Reading an antibody interface on yeast SYT1, side chain by side chain

The surface this antibody covers is mostly helical, with a patch of aromatic and other nonpolar side chains bordered by charged residues, many of them acidic. It belongs to SYT1, an Arf guanine nucleotide exchange factor from Saccharomyces cerevisiae. All structures and effects on binding described here are computed rather than measured.

Target sequence: SRRSSSIVNALSSFVNLRSSSLSSSRQQHLQQQQQLQQKLDVSLEDLPPVPAPEFSDSCKDFLIKLAPYGKFIGIILTEKDDEFKKNCLNYLLTNCFEFKNDPLDIALRKLLMFLELPKETQQIDRLIMAFSFAYYKAQKSYSKKKGIECPWSNADQVYFIAFSLLMLHTDYFNPNNKSKMTKHDFVDLVHNDKYSGGNEIPMAVLTYFYENVTAK

Starting antibody Fv: VH: EVQLVQSGAEVKKPGASVKVSCKASGYVFKGYWIHWVRQAPGQGLEWIGGINPTWQKTKYRQKFQGRVTMTADTSTSTVYMELSSLRSEDTAVYYCARETRPMFQGLSPYGMDVWGQGTLVTVSS VL: DVQVTQSPSSLSASVGDRVTITCRSSQSLLLYLGYTYLSWYLHKPGKAPQLLIYEVSNRFSGVPDRFSGSGSGTDFTLTISSLQPEDFATYYCMQSLQLPYTFGQGTKVEIK

This is the structural model for those sequences.
């Protein structure tokens, strides 16, 4: 839809910036990309093998190579604890998403609309930590531009709340869960946090998050 | 107020299994990883594994893989650790411990803040 | 696996002494966002371990200010500025950067 094109447009922009009259190998790659995108239920295993980064690749260079993998880019960049891939993920989230004017729940929805959430908890953690850093920086920069205080103390606070929202969603919508997390449980979970500033989040904001996450 | 209370001491023969319980109270149980750590006589602390009750996700140290099973009952806020094919070197005090704050993977810079009282498991022929 | 090694294995000290325990990791425990995944525990026989210090230098709630942690990357130190009678125990560092969590072998602090 409308927001799904933002990552594709950004990656296409990277391709266009590097584009020149290219060999038949580039034309073949673009045709593969179009064909795979037309197959809406494509899994990562159905795509060509993921290219390894070359020694001379910048983050931008490598992300251009990953463009055909679409929603799987987040899974690819979080597969291992790899400094280059962490830098590429940070580059992607900082330059290809607009978070600056979004409440956290909306920003998280944007992220997950365009990137498939990994299945492994370590990969989820790497993705959400990178998201939280990018989101915090965007919010801080936007607040400074507007002459207002940033509503977030630091990226770790953002991470804790993002984690809490994902946990709430998973718990609430799990059909096998007999005892769902109540609003009181969610507020209590967040307000008991003395380490990341969860206890500083106003009740009205937590109520907003609970109601928005559990809607439907 | 936050507490982890473990089941009592066990004496077992080699080859048997033991199941130790860890009942949590005073906090939102689902949000926190629970870890198991043991100390054999004269030895240091050894991490066994952990469980996240929200996702029913478990992680085990490789040497225990295949012998250990961790489960969580969210209705009673209780975690269980079952260790099978017991050997004499499994004689130890077994502790459950809570991750200091909720995390996706149970990996945090904040350590483990609340510990159960320990359960002595003795394996003797 | 990430290995952590403590030094010394044991030490003898008197009440009032300054005590220093070191912990060295086989790889850096620093991750992006600036967190370092090192904590310290106190353990007395017959009792559960107690968290003393998290993220290198932050005292856990209720821990006296005579306990301090420092270090970066791979090298970490726990310092007890003026040893008290209740401080005679075994001390462990632990890395939580990756599974399996690993503890140092322990440092037993004994009365001289």
């Amino acid at each position: 839809s409308r927001r799904s094109s933002s990552i594709v447009n950004a990656l296409s922009s990277f391709v266009n910036l590097r584009s020149s009259s290219l060999s038949s190998s580039r034309q073949q790659h673009l045709q593969q990309q179009q064909q795979l995108q037309q197959k809406l239920d494509v899994s990562l295993e159905d795509l060509p093998p993921v290219p390894a980064p070359e020694f001379s690749d910048s983050c931008k260079d490598f992300l251009i190579k990953l463009a055909p993998y679409g929603k799987f880019i987040g899974i690819i960049l979080t597969e291992k604890d790899d400094e280059f891939k962490k830098n590429c993920l940070n580059y992607l989230l900082t330059n290809c998403f607009e978070f600056k004017n979004d409440p956290l729940d909306i920003a998280l929805r944007k992220l997950l609309m365009f990137l498939e959430l990994p299945k492994e908890t370590q990969q989820i953690d790497r993705l959400i930590m990178a998201f939280s850093f990018a989101y915090y920086k965007a919010q801080k920069s936007y607040s400074k531009k507007k002459g207002i205080e940033c509503p977030w103390s630091n990226a770790d606070q953002v991470y804790f709340i993002a984690f809490s929202l994902l946990m709430l969603h998973t718990d609430y919508f799990n059909p096998n869960n007999k005892s769902k997390m109540t609003k009181h449980d969610f507020v209590d979970l967040v307000h008991n946090d003395k380490y990341s500033g969860g206890n500083e989040i106003p009740m009205a904001v937590l109520t907003y998050f609970y109601e928005n996450v559990t809607a439907k | 107020e936050v507490q982890l209370v473990q089941s009592g001491a066990e004496v077992k023969k080699p080859g048997a299994s033991v199941k130790v319980s860890c009942k949590a109270s005073g906090y939102v149980f689902k949000g926190y990883w629970i870890h198991w750590v043991r100390q054999a006589p004269g030895q240091g602390l050894e991490w066994i594994g952990g469980i996240n009750p929200t996702w029913q996700k478990t992680k085990y140290r490789q040497k225990f893989q295949g012998r250990v099973t961790m489960t969580a009952d969210t209705s009673t806020s209780t975690v269980y650790m079952e260790l099978s094919s017991l050997r004499s070197e499994d004689t130890a005090v077994y502790y459950c411990a809570r991750e200091t704050r909720p995390m996706f993977q149970g990996l945090s810079p904040y350590g483990m803040d609340v510990w159960g009282q320990g359960t002595l498991v003795t394996v003797s022929s | 696996d990430v290995q952590v090694t403590q030094s010394p294995s044991s030490l003898s000290a008197s009440v009032g002494d300054r005590v220093t325990i070191t912990c060295r990791s086989s790889q850096s425990l620093l991750l992006y966002l600036g967190y370092t995944y090192l904590s310290w525990y106190l353990h007395k026989p017959g009792k559960a371990p107690q968290l003393l210090i998290y993220e290198v230098s932050n005292r856990f709630s209720g821990v006296p200010d005579r306990f301090s942690g420092s270090g970066s990357g791979t090298d970490f130190t726990l310092t007890i500025s003026s040893l008290q009678p209740e401080d005679f125990a075994t001390y462990y560092c632990m890395q939580s950067l990756q599974l399996p969590y690993t503890f140092g072998q322990g440092t037993k602090v004994e009365i001289k």

Antibody residues are labelled VH or VL and numbered sequentially along each chain; residues without a chain label belong to SYT1. Each variant is compared with the parent sequence, the best design up to that point.

Q: VH K57, in CDR-H2, only grazes T121. What does VH K57→V do?

A: It is predicted to improve binding and enters the parent sequence. Valine rests against T121, which suggests that a compact nonpolar group fits here more readily than a long, charged one.

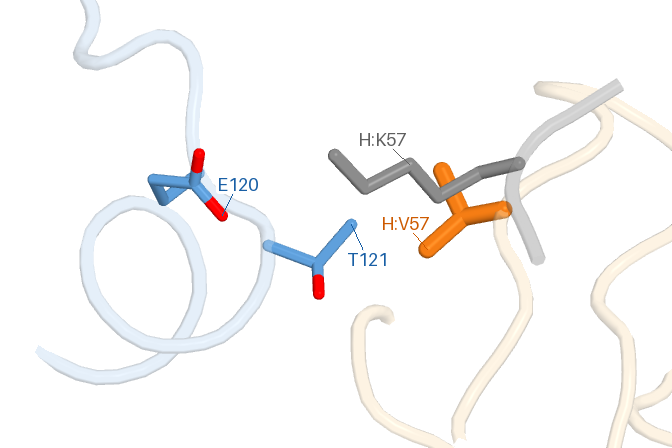
VH K57→V near E120 and T121, with the old side chain gray, the new one orange and target residues blue. Here and below, any dashes link polar atoms that lie close in one sampled model; the description keeps to bonds found in a majority of the models.

Q: In CDR-H3, VH M103 lies against Y159. How does VH M103→S fare?

A: The variant scores above the parent sequence and replaces it. Serine only brushes Y159 and F163, so its own contacts do not explain the gain. Removing bulk may let nearby loops settle, since VH W55 and VH V57 now reach I7.

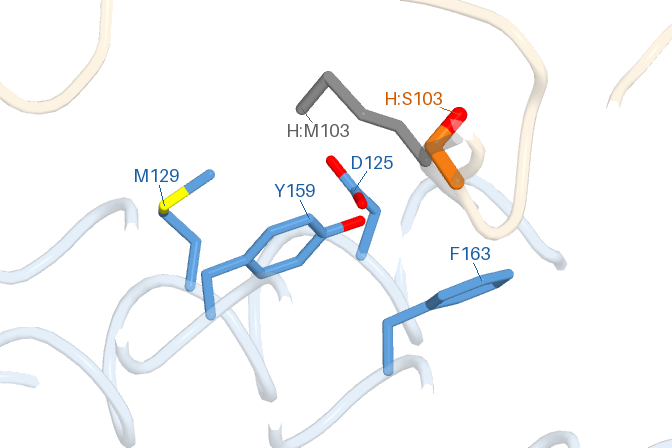
VH M103→S with target residues D125, M129, Y159 and F163.

Q: VL L31, in CDR-L1, makes glancing contact with D81. What follows from VL L31→Y?

A: Predicted affinity increases, and the substitution is kept. Tyrosine packs against M129, probably because its ring reaches a nonpolar surface that leucine misses.

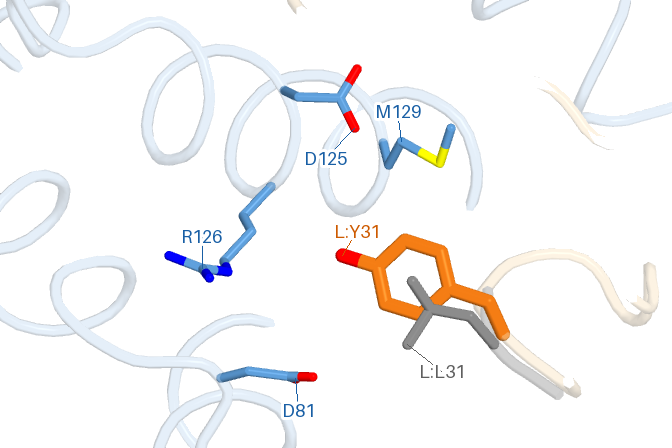
VL L31→Y with target residues D81, D125, R126 and M129.

Q: VH F104 sits among I124, D125, I128, Y159, F163 and L166, while VL L33 touches F133, A155 and D156. What happens with VH F104→N / VL L33→F?

A: The pair is predicted to impair binding and is dropped. Asparagine hydrogen-bonds to the T121 backbone and still touches I124 and F163, but loses the rest of that cluster. VL F33 trades F133 for M129 and Y159. Taking a ring out of a largely hydrophobic site is the likely cost, though neither substitution is tested alone.

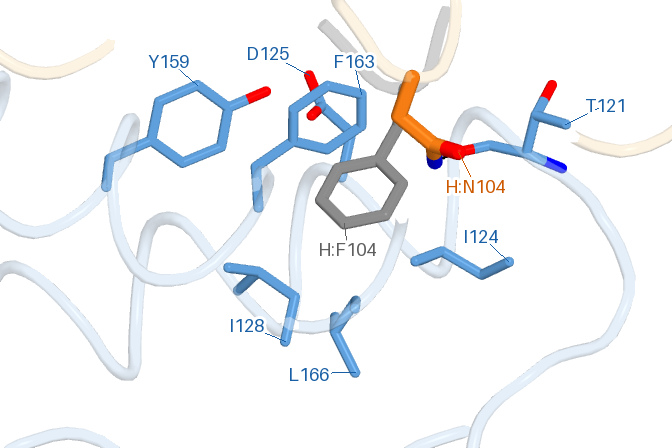
VH F104→N with target residues including I124, I128, Y159, F163 and L166.

Q: VH T54, in CDR-H2, contacts M167. What is the effect of VH T54→L?

A: Predicted affinity is essentially unchanged, so threonine stays. Leucine adds T170 and D171, but VH K30 stops packing against D171, perhaps offsetting the gain.

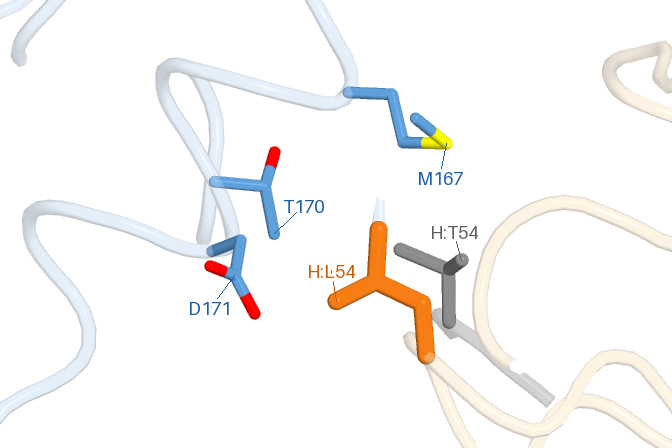
VH T54→L with target residues M167, T170 and D171.

Q: VH G31 lightly touches F163 and M167, and VH Q105 lies along T121, Q122 and D125, hydrogen-bonding to the aspartate. How does VH G31→V / VH Q105→D compare?

A: It scores level with the parent sequence, and neither substitution is kept. Valine leans on M167, while the new aspartate loses the hydrogen bond and brings a like charge close to D125. A gain and a loss may cancel, or both effects may be small.

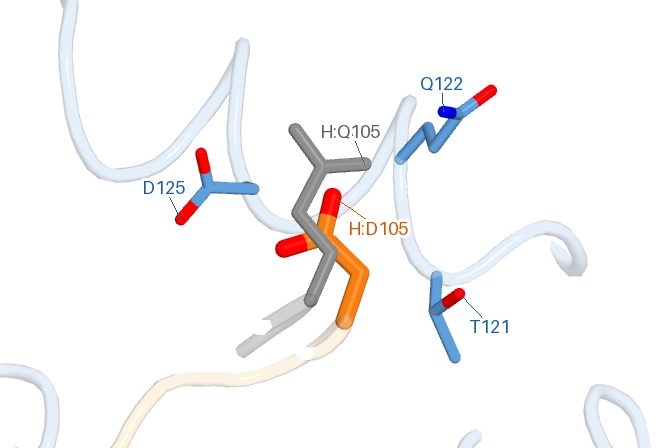
VH Q105→D with target residues T121, Q122 and D125.

Q: VH Q105 thus retains its bond to D125, while VL L97, in CDR-L3, has no lasting contact with SYT1. What about VH Q105→H / VL L97→K?

A: Together they are predicted to improve binding, and both carry forward. Histidine keeps glutamine's neighbours and hydrogen-bonds to T121 and the Q122 backbone. Lysine forms a salt bridge with D81. Both plausibly suit these polar surroundings, but the credit cannot be divided between them.

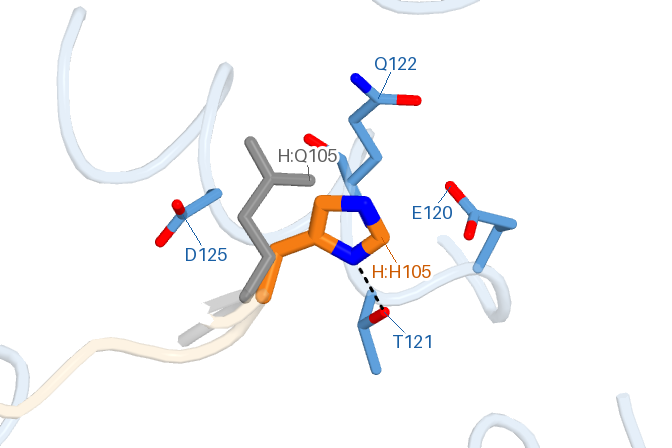
VH Q105→H with target residues E120, T121, Q122 and D125.

Q: VH L107, in CDR-H3, just reaches Q122. What does VH L107→R change?

A: Predicted affinity decreases, and the parent sequence stands. Arginine forms a salt bridge with D125 but also approaches the positive R126. Repulsion, or the difficulty of housing a long side chain, may outweigh the new pairing.

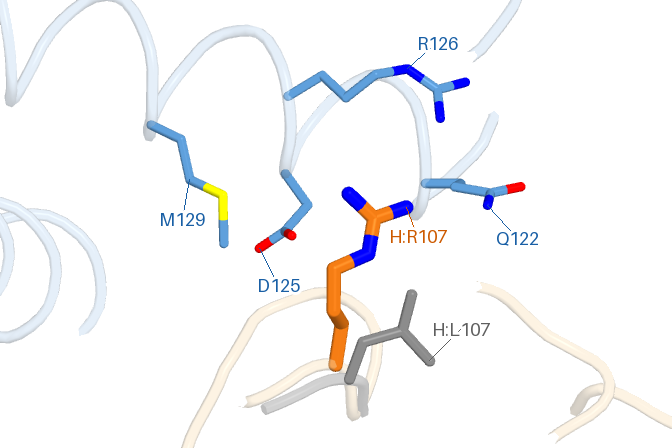
VH L107→R with target residues Q122, D125, R126 and M129.

Q: VH T54 still rests on M167. How does VH T54→I do?

A: The variant scores about the same as the parent sequence and is set aside. Like leucine, isoleucine extends to T170 and D171, so extra nonpolar contact with these polar residues appears to be worth little.

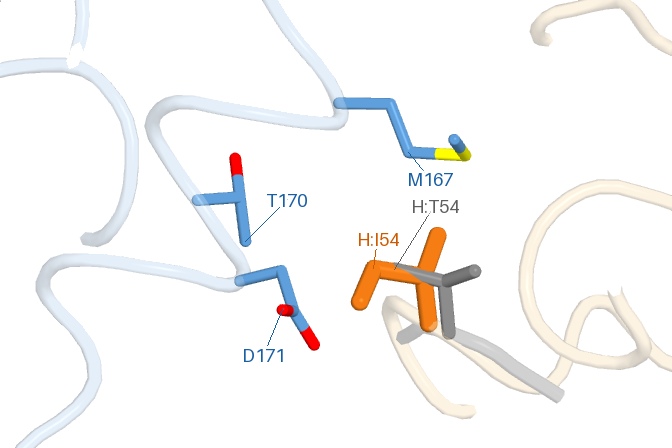
VH T54→I with target residues M167, T170 and D171.

Q: VH P102, in CDR-H3, lies against the rings of F160 and F163. What comes of VH P102→F?

A: Predicted affinity decreases sharply, so proline stays. Phenylalanine touches F160, S164, M167 and L189, but both it and VH W55 lose F163. The larger ring probably disturbs how the antibody sits, and proline's rigid backbone may also help shape the loop.

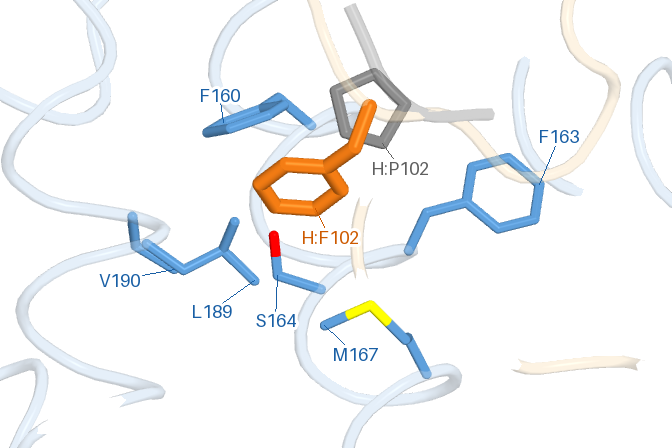
VH P102→F with target residues including F160, F163, S164, M167 and L189.

Q: VH L107 still has only its faint contact with Q122. What does VH L107→T bring?

A: This variant scores above the parent sequence and takes its place. Threonine merely skims D125, so direct contact explains little. Elsewhere, VL Y31 recovers a contact with M129 that had lapsed. Given the arginine result, a small, uncharged residue may simply leave its neighbours more room.

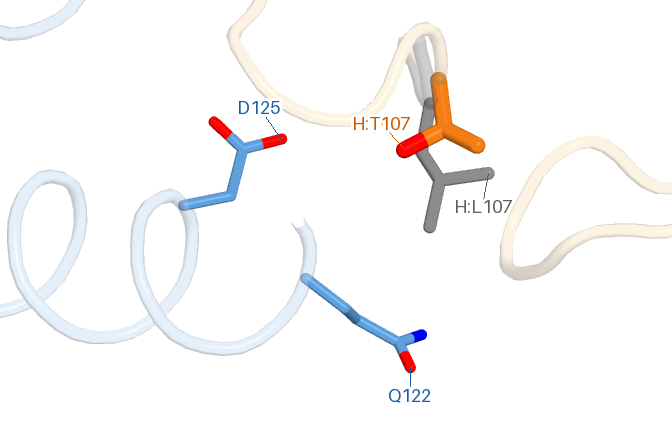
VH L107→T with target residues Q122 and D125.

Q: VL Y31 now touches D81 and M129 and hydrogen-bonds to R126. Where does VL Y31→E land?

A: It scores slightly below the parent sequence, and tyrosine is retained. Glutamate gains a salt bridge with K86, but gives up M129 and R126 and sits near the negative D81. The bridge seems to repay only part of that cost.

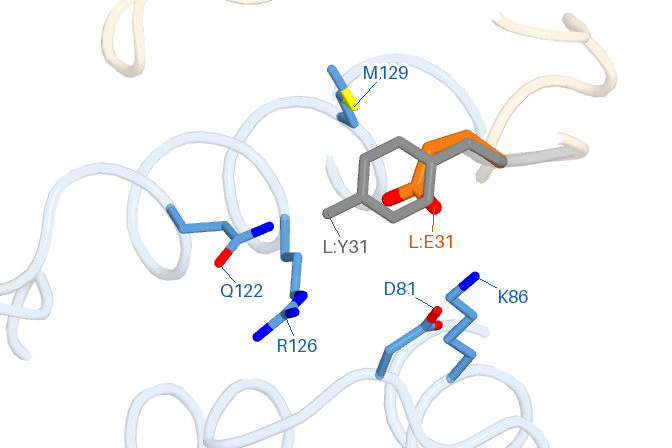
VL Y31→E with target residues D81, K86, Q122, R126 and M129.

Q: VH W55, in CDR-H2, covers I7, F163, M167 and T170, with a hydrogen bond to T170. What is the result of VH W55→N?

A: Predicted binding hardly moves, and the substitution is not adopted. Asparagine makes no persistent contact with the target, so the contacts do not readily explain the tie. VH F104 regains packing against Y159, which might compensate, or the tryptophan may contribute less than its size suggests.

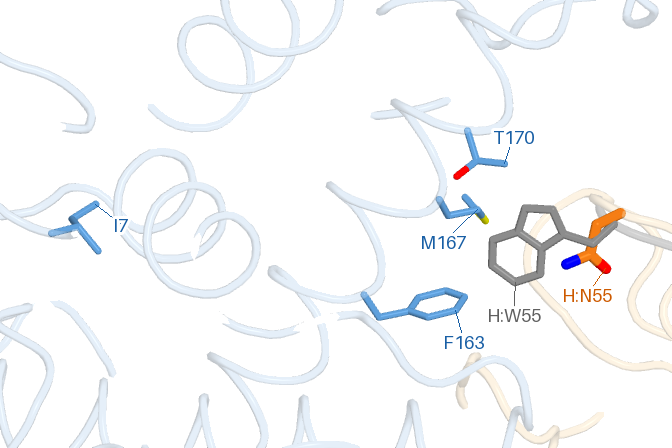
VH W55→N with target residues I7, F163, M167 and T170.

Q: VH V57 now sits against I7. How does VH V57→M compare?

A: Predicted affinity holds steady, and valine remains. Methionine spans R3, I7 and T121, but the cost of ordering a flexible side chain may cancel the benefit of its reach.

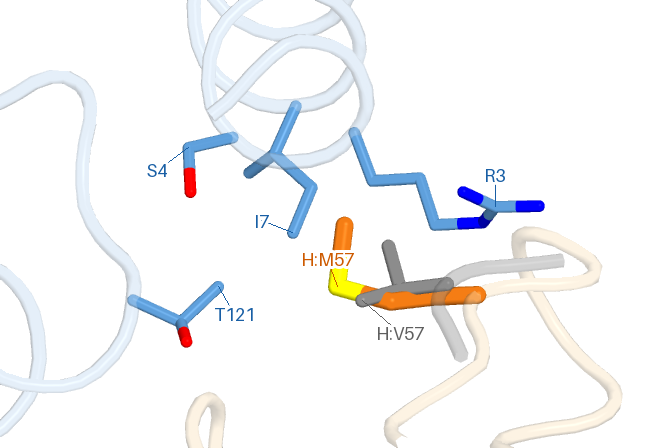
VH V57→M with target residues R3, S4, I7 and T121.

The best design overall carries VH K57→V / VH M103→S / VH Q105→H / VH L107→T / VL L31→Y / VL L97→K, and it scores far above the starting antibody.

Final sequence: VH: EVQLVQSGAEVKKPGASVKVSCKASGYVFKGYWIHWVRQAPGQGLEWIGGINPTWQVTKYRQKFQGRVTMTADTSTSTVYMELSSLRSEDTAVYYCARETRPSFHGTSPYGMDVWGQGTLVTVSS VL: DVQVTQSPSSLSASVGDRVTITCRSSQSLLYYLGYTYLSWYLHKPGKAPQLLIYEVSNRFSGVPDRFSGSGSGTDFTLTISSLQPEDFATYYCMQSKQLPYTFGQGTKVEIK

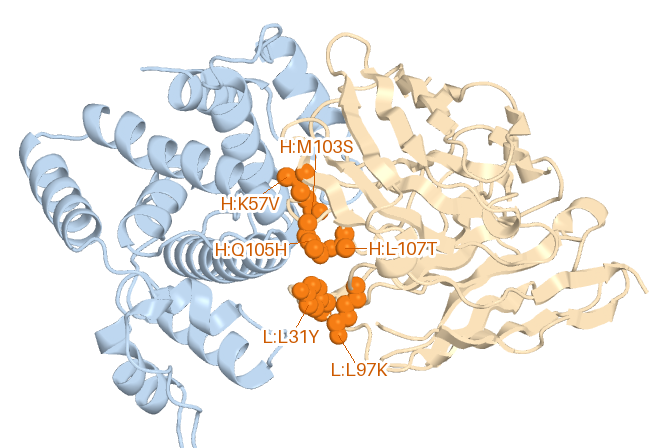
The final complex, with SYT1 pale blue, the antibody pale orange and side chains that differ from the start as orange spheres.

The predictions favor a binder that sets CDR-H3 on the hydrophobic helical patch, with proline at VH 102 against F160 and F163 and, judging from a paired variant, phenylalanine at VH 104 among I124, I128 and L166. Around this core, VH K30 pairs with D171 and VH R101 with D156, although no variant tests either. Tyrosine is favored at VL 31, beside M129 and R126, as is the combination of histidine at VH 105 near T121 and lysine at VL 97 opposite D81.

Elsewhere the predictions favor modest, uncharged side chains: serine at VH 103, threonine at VH 107 and nonpolar valine at VH 57, where methionine does about as well. Added bulk at VH 54 brings no predicted gain, and VH 55 tolerates the loss of its ring. The things to avoid are a large aromatic at VH 102, probably a small polar residue at VH 104, and charges that reach a salt bridge partner only by sitting beside a like charge on the target.